A nanobody against a DUF4160 domain protein from Geomonas

The starting design is a nanobody of 117 residues, set against a DUF4160 domain-containing protein from Geomonas with all three CDR loops and some framework in contact. Every structure and binding outcome here is computed rather than measured.

The target: MPIISMFFGVIVYMFSHEEKGPSPPHVHAAYGDDYAIFSIQDGVLLEGKLPENKQILVQAWIEIHKEDLQADWCLAVSGQTPLPIKPLD

The starting design: QVQLQESGGGLVQAGGSLRLSCKASGITSSIDAITWYRQAPGKERELVALIDTNGYTNTVDSVKGRFTISRDNVQNTVYLEMNNLKPEDTAVYYCNAHNVREMKSYWGQGTQVTVSS

Predicted complex (target, then binder):
Amino acid sequence: MPIISMFFGVIVYMFSHEEKGPSPPHVHAAYGDDYAIFSIQDGVLLEGKLPENKQILVQAWIEIHKEDLQADWCLAVSGQTPLPIKPLD
Amino acid sequence: QVQLQESGGGLVQAGGSLRLSCKASGITSSIDAITWYRQAPGKERELVALIDTNGYTNTVDSVKGRFTISRDNVQNTVYLEMNNLKPEDTAVYYCNAHNVREMKSYWGQGTQVTVSS
């Protein structure tokens, strides 16, 4: 289950093999004990929560790397491993 | 129930090395990643290093080049090799197992690392 990025204590995951079929492109993020799911298309929090400052960072990162995230989502849907994406710095 | 037990902590002089171990048992749900955190007195717990099920590893910048994370799947153990230790590395080190899709974490009890100057 691949980690695709890590920044400011946030770990971002995209799962291969689990997202076959028509589901919205998304990523999972973890910060300590907090977990959340974000839409790739618009950065909206779909499920869970992170601390407000970490949520803002994830949403910014998603917007910066949207095209790479969409390409990674295509890999994941096809059963391939998503590639690491440059962290927010 | 997933249970994690850290070991390998201790007192060491600056420039020294330690290897921490995180042994997992009671695995009844999927574990997506094992991470090491540390918490110094009066500070927030901070991420140090991680390893996922594919063997991807990463470390935070403050320990990059000095700490290495690895896994032994036969022993269900994750290691943190800590080299060139500095007094600022003094902390309680915790391992954490992430079940990301169930949004659950499992913590060990921690192991103390003390680096004297």
């Amino acid at each position: 289950m691949p980690i695709i990025s890590m920044f400011f204590g946030v770990i971002v995951y995209m799962f291969s093999h689990e997202e076959k079929g028509p589901s919205p492109p998304h990523v999972h993020a973890a910060y300590g004990d907090d977990y959340a799911i974000f839409s790739i298309q618009d950065g909206v929090l779909l499920e869970g929560k992170l601390p407000e400052n970490k949520q803002i960072l994830v949403q910014a990162w998603i917007e910066i790397h949207k095209e790479d995230l969409q390409a990674d989502w295509c890999l994941a849907v096809s059963g391939q491993t998503p590639l690491p994406i440059k962290p927010l710095d | 129930q997933v249970q994690l037990q850290e070991s390998g902590g201790g007192l060491v002089q600056a420039g020294g090395s330690l290897r921490l171990s995180c042994k997992a048992s009671g695995i009844t749900s999927s574990i997506d990643a094992i991470t090491w955190y540390r918490q110094a007195p009066g500070k927030e717990r901070e991420l140090v290093a991680l390893i996922d099920t594919n063997g991807y590893t990463n470390t935070v910048d403050s320990v990059k080049g000095r700490f290495t994370i690895s896994r032994d799947n036969v022993q269900n153990t994750v290691y943190l090799e800590m080299n060139n230790l500095k007094p600022e590395d003094t902390a309680v080190y915790y391992c954490n197992a992430h079940n990301v899709r169930e949004m659950k974490s499992y913590w060990g009890q921690g192991t103390q690392v003390t680096v004297s100057s």

Numbering runs sequentially along each chain, not by an antibody scheme. CDR2 and framework Leu47 cover a hydrophobic patch formed by the target's Ile3, Met6 and Ile11. CDR1 and CDR3 meet the target's aromatic Tyr13 and Phe15, and CDR3 also wraps around its Tyr35. Each mutant is made from, and compared with, the best design so far, the incumbent.

We begin in CDR2 with Asp52Asn/Asn58Lys, which is predicted to be very harmful. Binder Asp52 hydrogen-bonds to the backbone of target Ile3, and binder Asn58 rests on target Met6. The mutant removes a negative charge and adds a positive one, but yields no reliable complex in which to trace the effect.

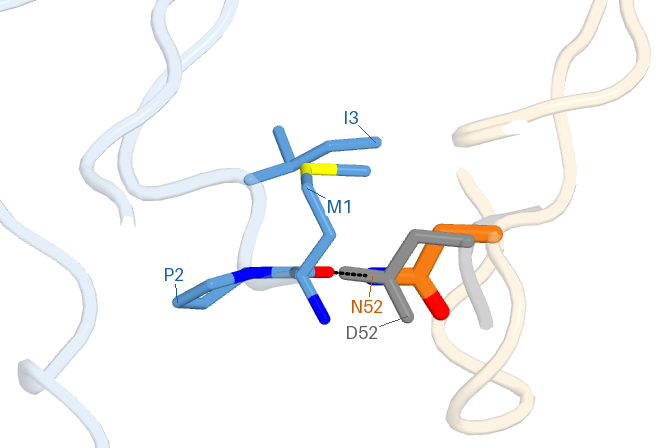
Asp52Asn beside target Met1, Pro2 and Ile3, with the old side chain gray, the new one orange and target residues blue. Here and below, any dashes link polar atoms that lie close in one sampled model; only those that persist from model to model count as bonds in the text.

With Asp32Ser/Asn54Glu, predicted affinity decreases. In CDR1, Asp32 lies against target Met1 and Phe15, whereas the shorter serine only grazes Met1 and Tyr13. Binder position 54 is peripheral either way. CDR3 also loses touch with target Phe15 through Val100 and with Ile37 through Met103, so looser packing may be the cost.

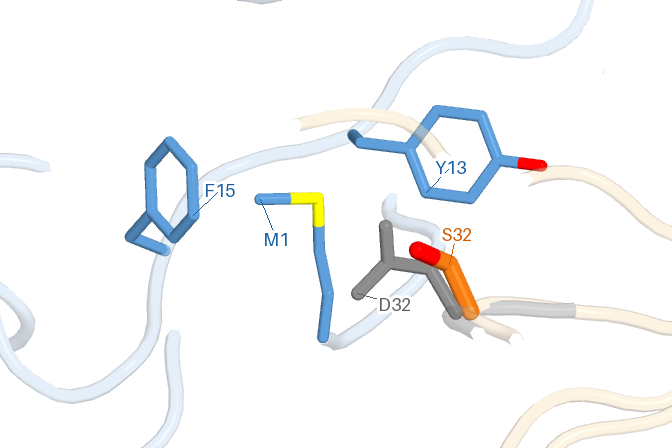
Asp32Ser with target Met1, Tyr13 and Phe15.

Asn58Glu/Val100Pro/Ser105Gly is predicted to impair binding severely. In CDR3, Val100 nestles among target Tyr13, Phe15, His28 and Tyr35, and proline keeps only the tyrosines. Glycine lacks the hydroxyl with which Ser105 bonds to target Tyr35, and Glu58 hardly reaches target Met6. Despite some new contacts nearby, binder Asp52 also loses its backbone bond.

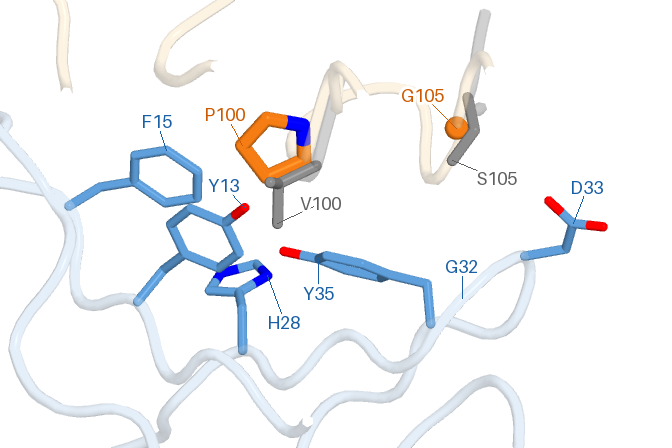
Val100Pro and Ser105Gly among target Tyr13, Phe15, His28, Asp33 and Tyr35.

Predicted affinity is also much lower for Asp32Pro/Val100Thr. Binder Pro32 has no lasting contact, and Thr100 retains target Phe15 and Tyr35 but loses Tyr13 and His28. Threonine has nearly valine's shape, so its hydroxyl may be unwelcome among these rings, although the proline could equally be responsible.

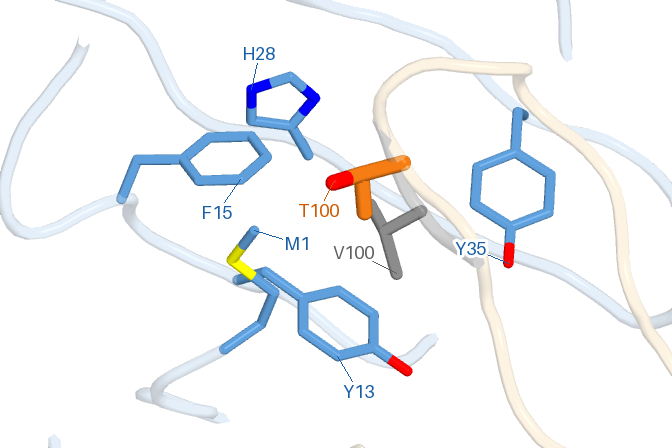
Val100Thr with target Tyr13, Phe15, His28 and Tyr35.

Asn54His/His98Phe is predicted to be strongly harmful. Binder Asn54 only brushes the target, but His98 in CDR3 hydrogen-bonds to target Tyr35, which a phenylalanine ring cannot do. That is a plausible cause, though the mutant has no dependable docked structure to check.

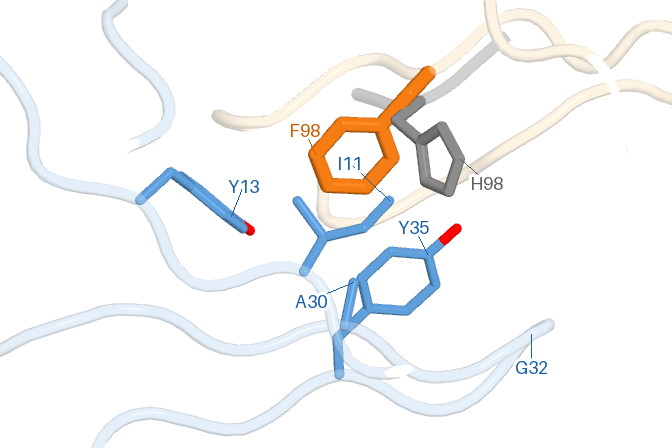
His98Phe near target Ile11, Tyr13, Ala30 and Tyr35.

Thr28Ile/Asn58Asp/Met103Phe is predicted to improve binding. Binder position 28 makes no sustained contact before or after, and Asp58 still rests on target Met6. In CDR3, Phe103 covers the same target stretches as methionine, Tyr35 to Ile37 and Glu47 to Gly48, perhaps more snugly with its rigid ring. Binder Val60 now reaches target Met6, and Ser105 gains a hydrogen bond to target Asp33. No single change can claim the credit, and all three pass into the new incumbent.

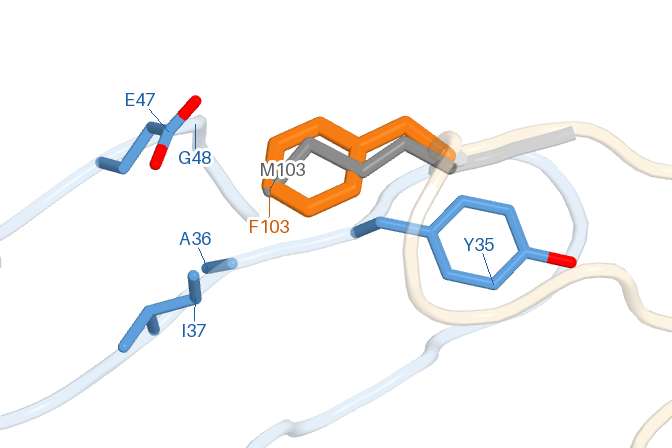
Met103Phe against target Tyr35, Ala36, Ile37, Glu47 and Gly48.

With Asp32Leu/Val100Ser/Phe103Asn, predicted affinity decreases sharply, and no credible complex emerges. Two hydrophobic CDR3 side chains, both touching target Tyr35, become small and polar, which probably strips away useful packing. The change to Asp32, a neighbour of target Phe15, may contribute too.

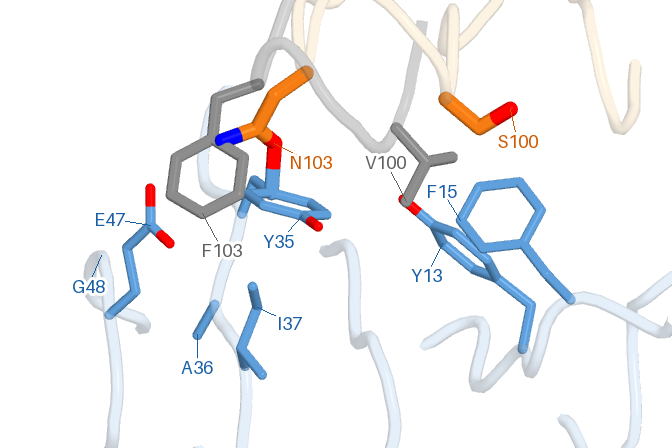
Phe103Asn and Val100Ser with target Tyr13, Phe15, Tyr35, Ile37 and Glu47.

Ala33Ser/Ser105Thr is predicted to be harmless, with affinity about level. In CDR1, Ser33 keeps alanine's contact with target Tyr13 and adds a hydrogen bond to it. Binder Thr105 still bonds to target Tyr35 but gives up serine's bonds to Asp33 and the Gly32 backbone. Gain and loss may cancel, and neither change is kept.

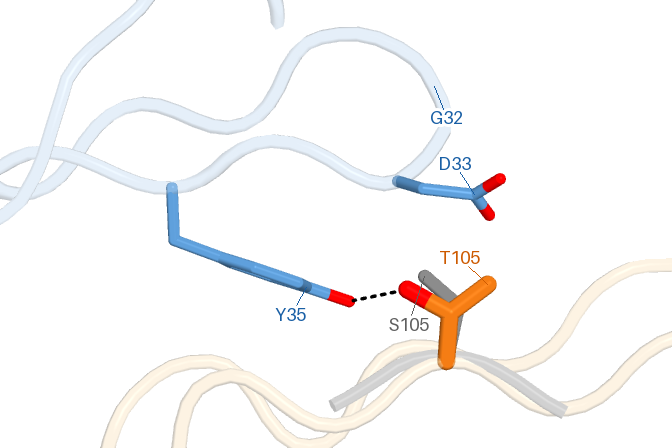
Ser105Thr beside target Gly32, Asp33 and Tyr35.

Asp32Tyr/Tyr56Trp/Asn99Val is predicted to impair binding greatly. In the incumbent, Asp32 meets target Phe15, Tyr56 of CDR2 lies on target Ile3 and Pro84, and Asn99 skims target Tyr35. The larger rings might crowd the interface, but without a trustworthy pose this remains conjecture.

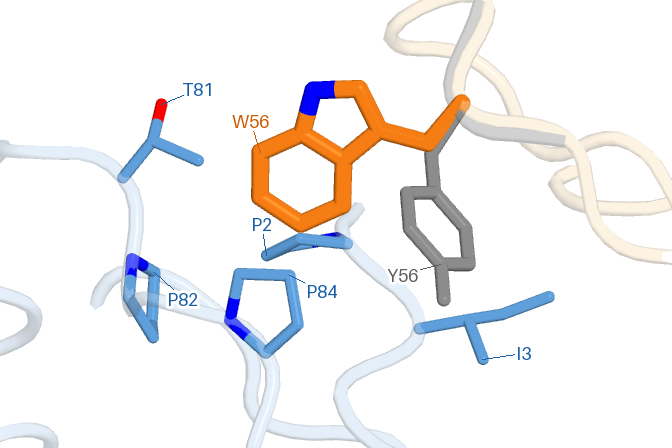
Tyr56Trp, with the mutant laid onto the earlier design's pose, near target Pro2, Ile3, Thr81 and Pro84.

For Val100Tyr/Arg101Tyr, predicted affinity is far lower, again without a convincing complex. Binder Val100 is already surrounded by target rings, and Arg101 leans on one of them, Phe15. Two adjacent tyrosines may be more than this space can hold.

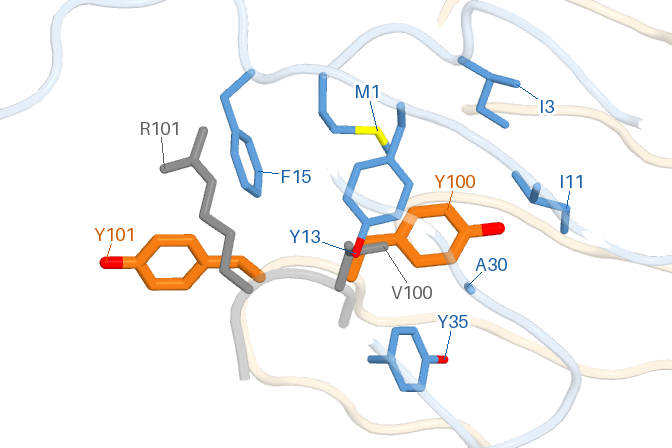
Val100Tyr and Arg101Tyr with target Met1, Tyr13, Phe15 and Tyr35.

With Leu50Val/Asn99Asp, predicted affinity increases. In CDR2, the shorter Val50 keeps target Ile3 and Ile11 but releases Met6, while Asp99 remains at the fringe of target Tyr35. Binder His98 moves its hydrogen bond from target Tyr35 to Tyr13 and now packs against Tyr35. These contacts do not clearly explain the gain. Both changes join the incumbent.

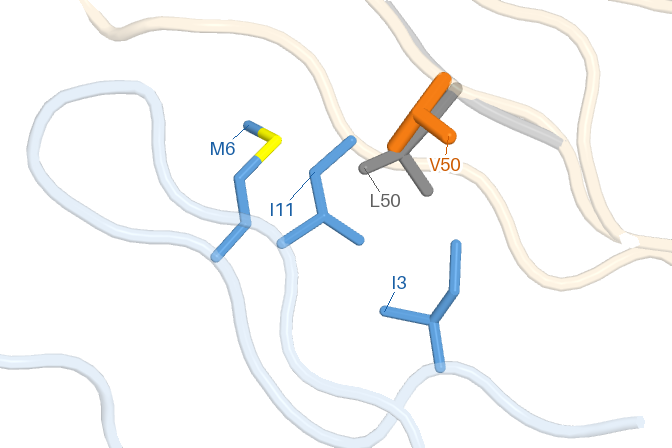
Leu50Val over target Ile3, Met6 and Ile11.

Asp52Ala/Lys104Asn is predicted to be harmful. Binder position 104 bonds to target Tyr35 through its own backbone, and asparagine preserves this. Binder Ala52 still touches target Ile3 but cannot accept a hydrogen bond from its backbone, making this the likelier source of the loss.

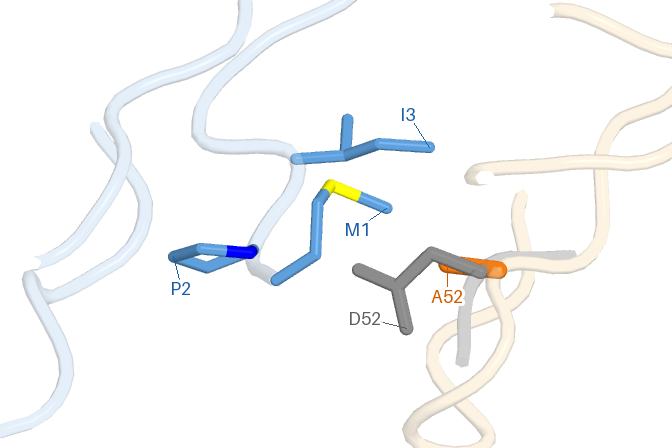
Asp52Ala beside target Met1, Pro2 and Ile3.

Predicted affinity is lower with Asp52Ser/Tyr56Thr. Binder Ser52 bonds to the backbone of target Met1, and Thr56 takes over the bond to Ile3. However, the tyrosine's packing on target Ile3 and Pro84 disappears, as does binder Asp32's contact with target Phe15. The rearranged hydrogen bonds apparently do not compensate.

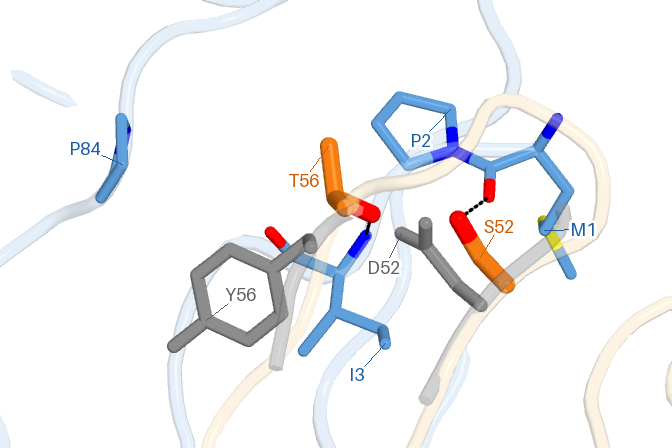
Asp52Ser and Tyr56Thr with target Met1, Pro2, Ile3 and Pro84.

Thr53Met/Arg101Ile is predicted to impair binding. In CDR2, Thr53 hydrogen-bonds to the backbone of target Met1, while methionine has no hydroxyl and finds no stable partner. Binder Ile101 touches target Met1 in place of Phe15, whose ring may suit arginine's long, flat-ended side chain better. Either loss could matter.

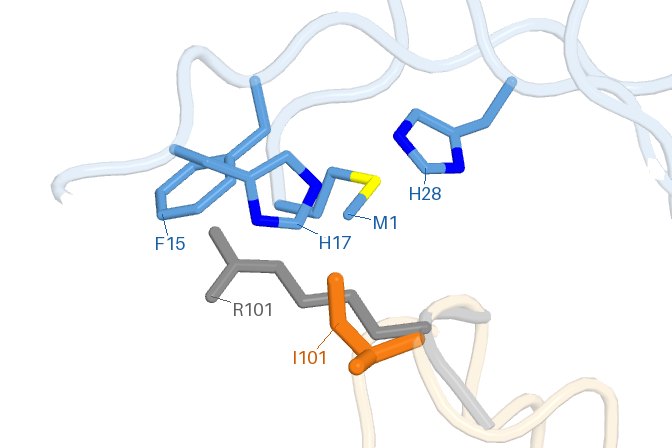
Arg101Ile near target Met1, Phe15, His17 and His28.

Asp52Glu/Thr59Leu/Arg101Lys is predicted to be highly harmful. Binder Glu52 keeps the bond to target Ile3 and spreads over Met1 and Pro2, Lys101 still meets target Phe15, and position 59 stays marginal. Yet binder Thr53 loses its bond to target Met1, and Tyr56 leaves target Pro84. Glutamate's extra length may displace these CDR2 neighbours.

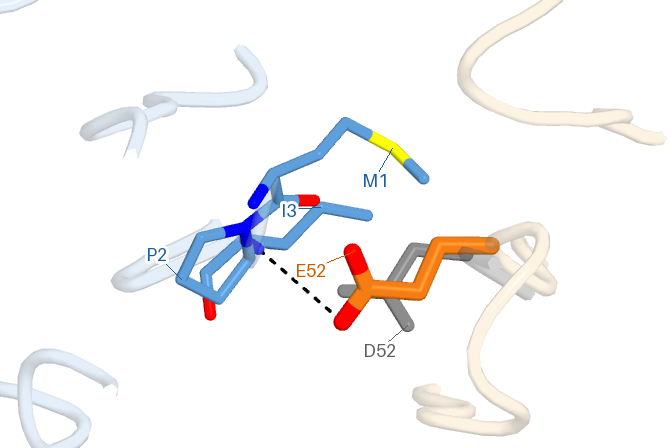
Asp52Glu against target Met1, Pro2 and Ile3.

Ala33Ser/Val50Thr is predicted to be helpful. Binder Ser33 again hydrogen-bonds to target Tyr13, and Thr50 holds target Ile3 and Ile11 while regaining Met6. The binder's His98 returns its bond to target Tyr35, its Thr35 reaches target Ile11, and its Tyr37 reaches target Gly32, suggesting a closer fit. Ser33 brought no net gain alongside Thr105, so its own share is uncertain. Both changes are kept.

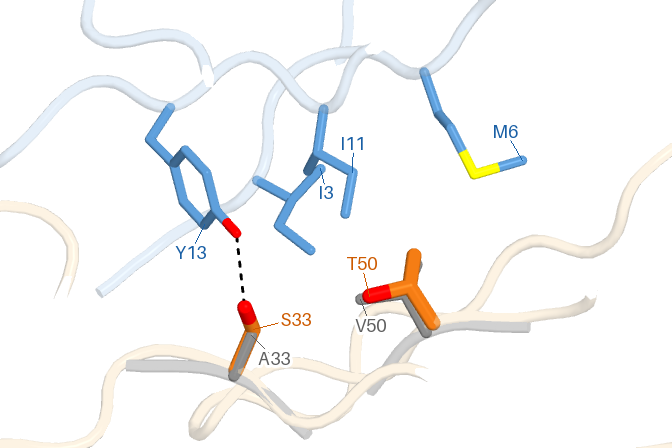
Val50Thr and Ala33Ser with target Ile3, Met6, Ile11 and Tyr13.

This mutant is the best design overall. It differs from the start by Thr28Ile/Ala33Ser/Leu50Thr/Asn58Asp/Asn99Asp/Met103Phe, its predicted affinity is far higher, and its interface is modelled with confidence.

The final design: QVQLQESGGGLVQAGGSLRLSCKASGIISSIDSITWYRQAPGKERELVATIDTNGYTDTVDSVKGRFTISRDNVQNTVYLEMNNLKPEDTAVYYCNAHDVREFKSYWGQGTQVTVSS

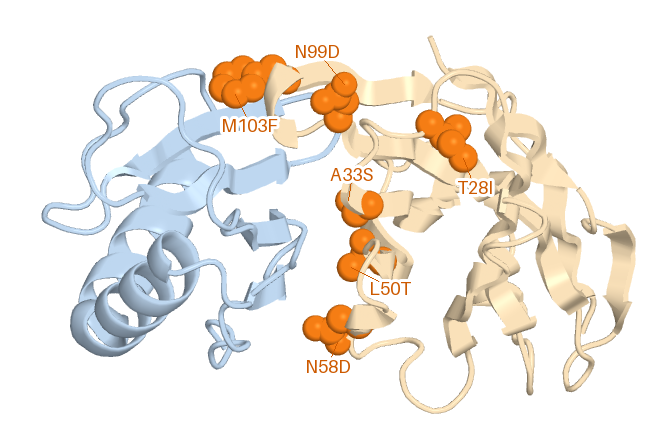
The whole final complex, with the target pale blue, the binder pale orange and side chains that differ from the start as orange spheres.

So what does this target want? Changes always came in groups, so the preferences at single positions are inferences. Along the target's N-terminal backbone, the predictions favor hydrogen bonds from binder Asp52 and Thr53, with the ring of Tyr56 alongside. Over its hydrophobic patch they favor binder Leu47, a compact, branched residue such as threonine at 50, and aspartate at 58.

Among the target's aromatic residues, the predictions favor a small, nonpolar valine at binder position 100, flanked by Asp32 and Arg101, with Ser33 bonding to target Tyr13. Around target Tyr35 and Asp33, they favor a large hydrophobic residue at binder position 103 and hydrogen bonds from His98, Ser105, Trp107 and the backbone at 104.

The predictions argue against polar, bulky or proline replacements for binder Val100, longer charged side chains at 58, and removing the hydrogen-bonding groups at 53, 98 or 105. Every mutant that replaces Asp32, Asp52 or Arg101 has lower predicted affinity, even when the replacement looks conservative.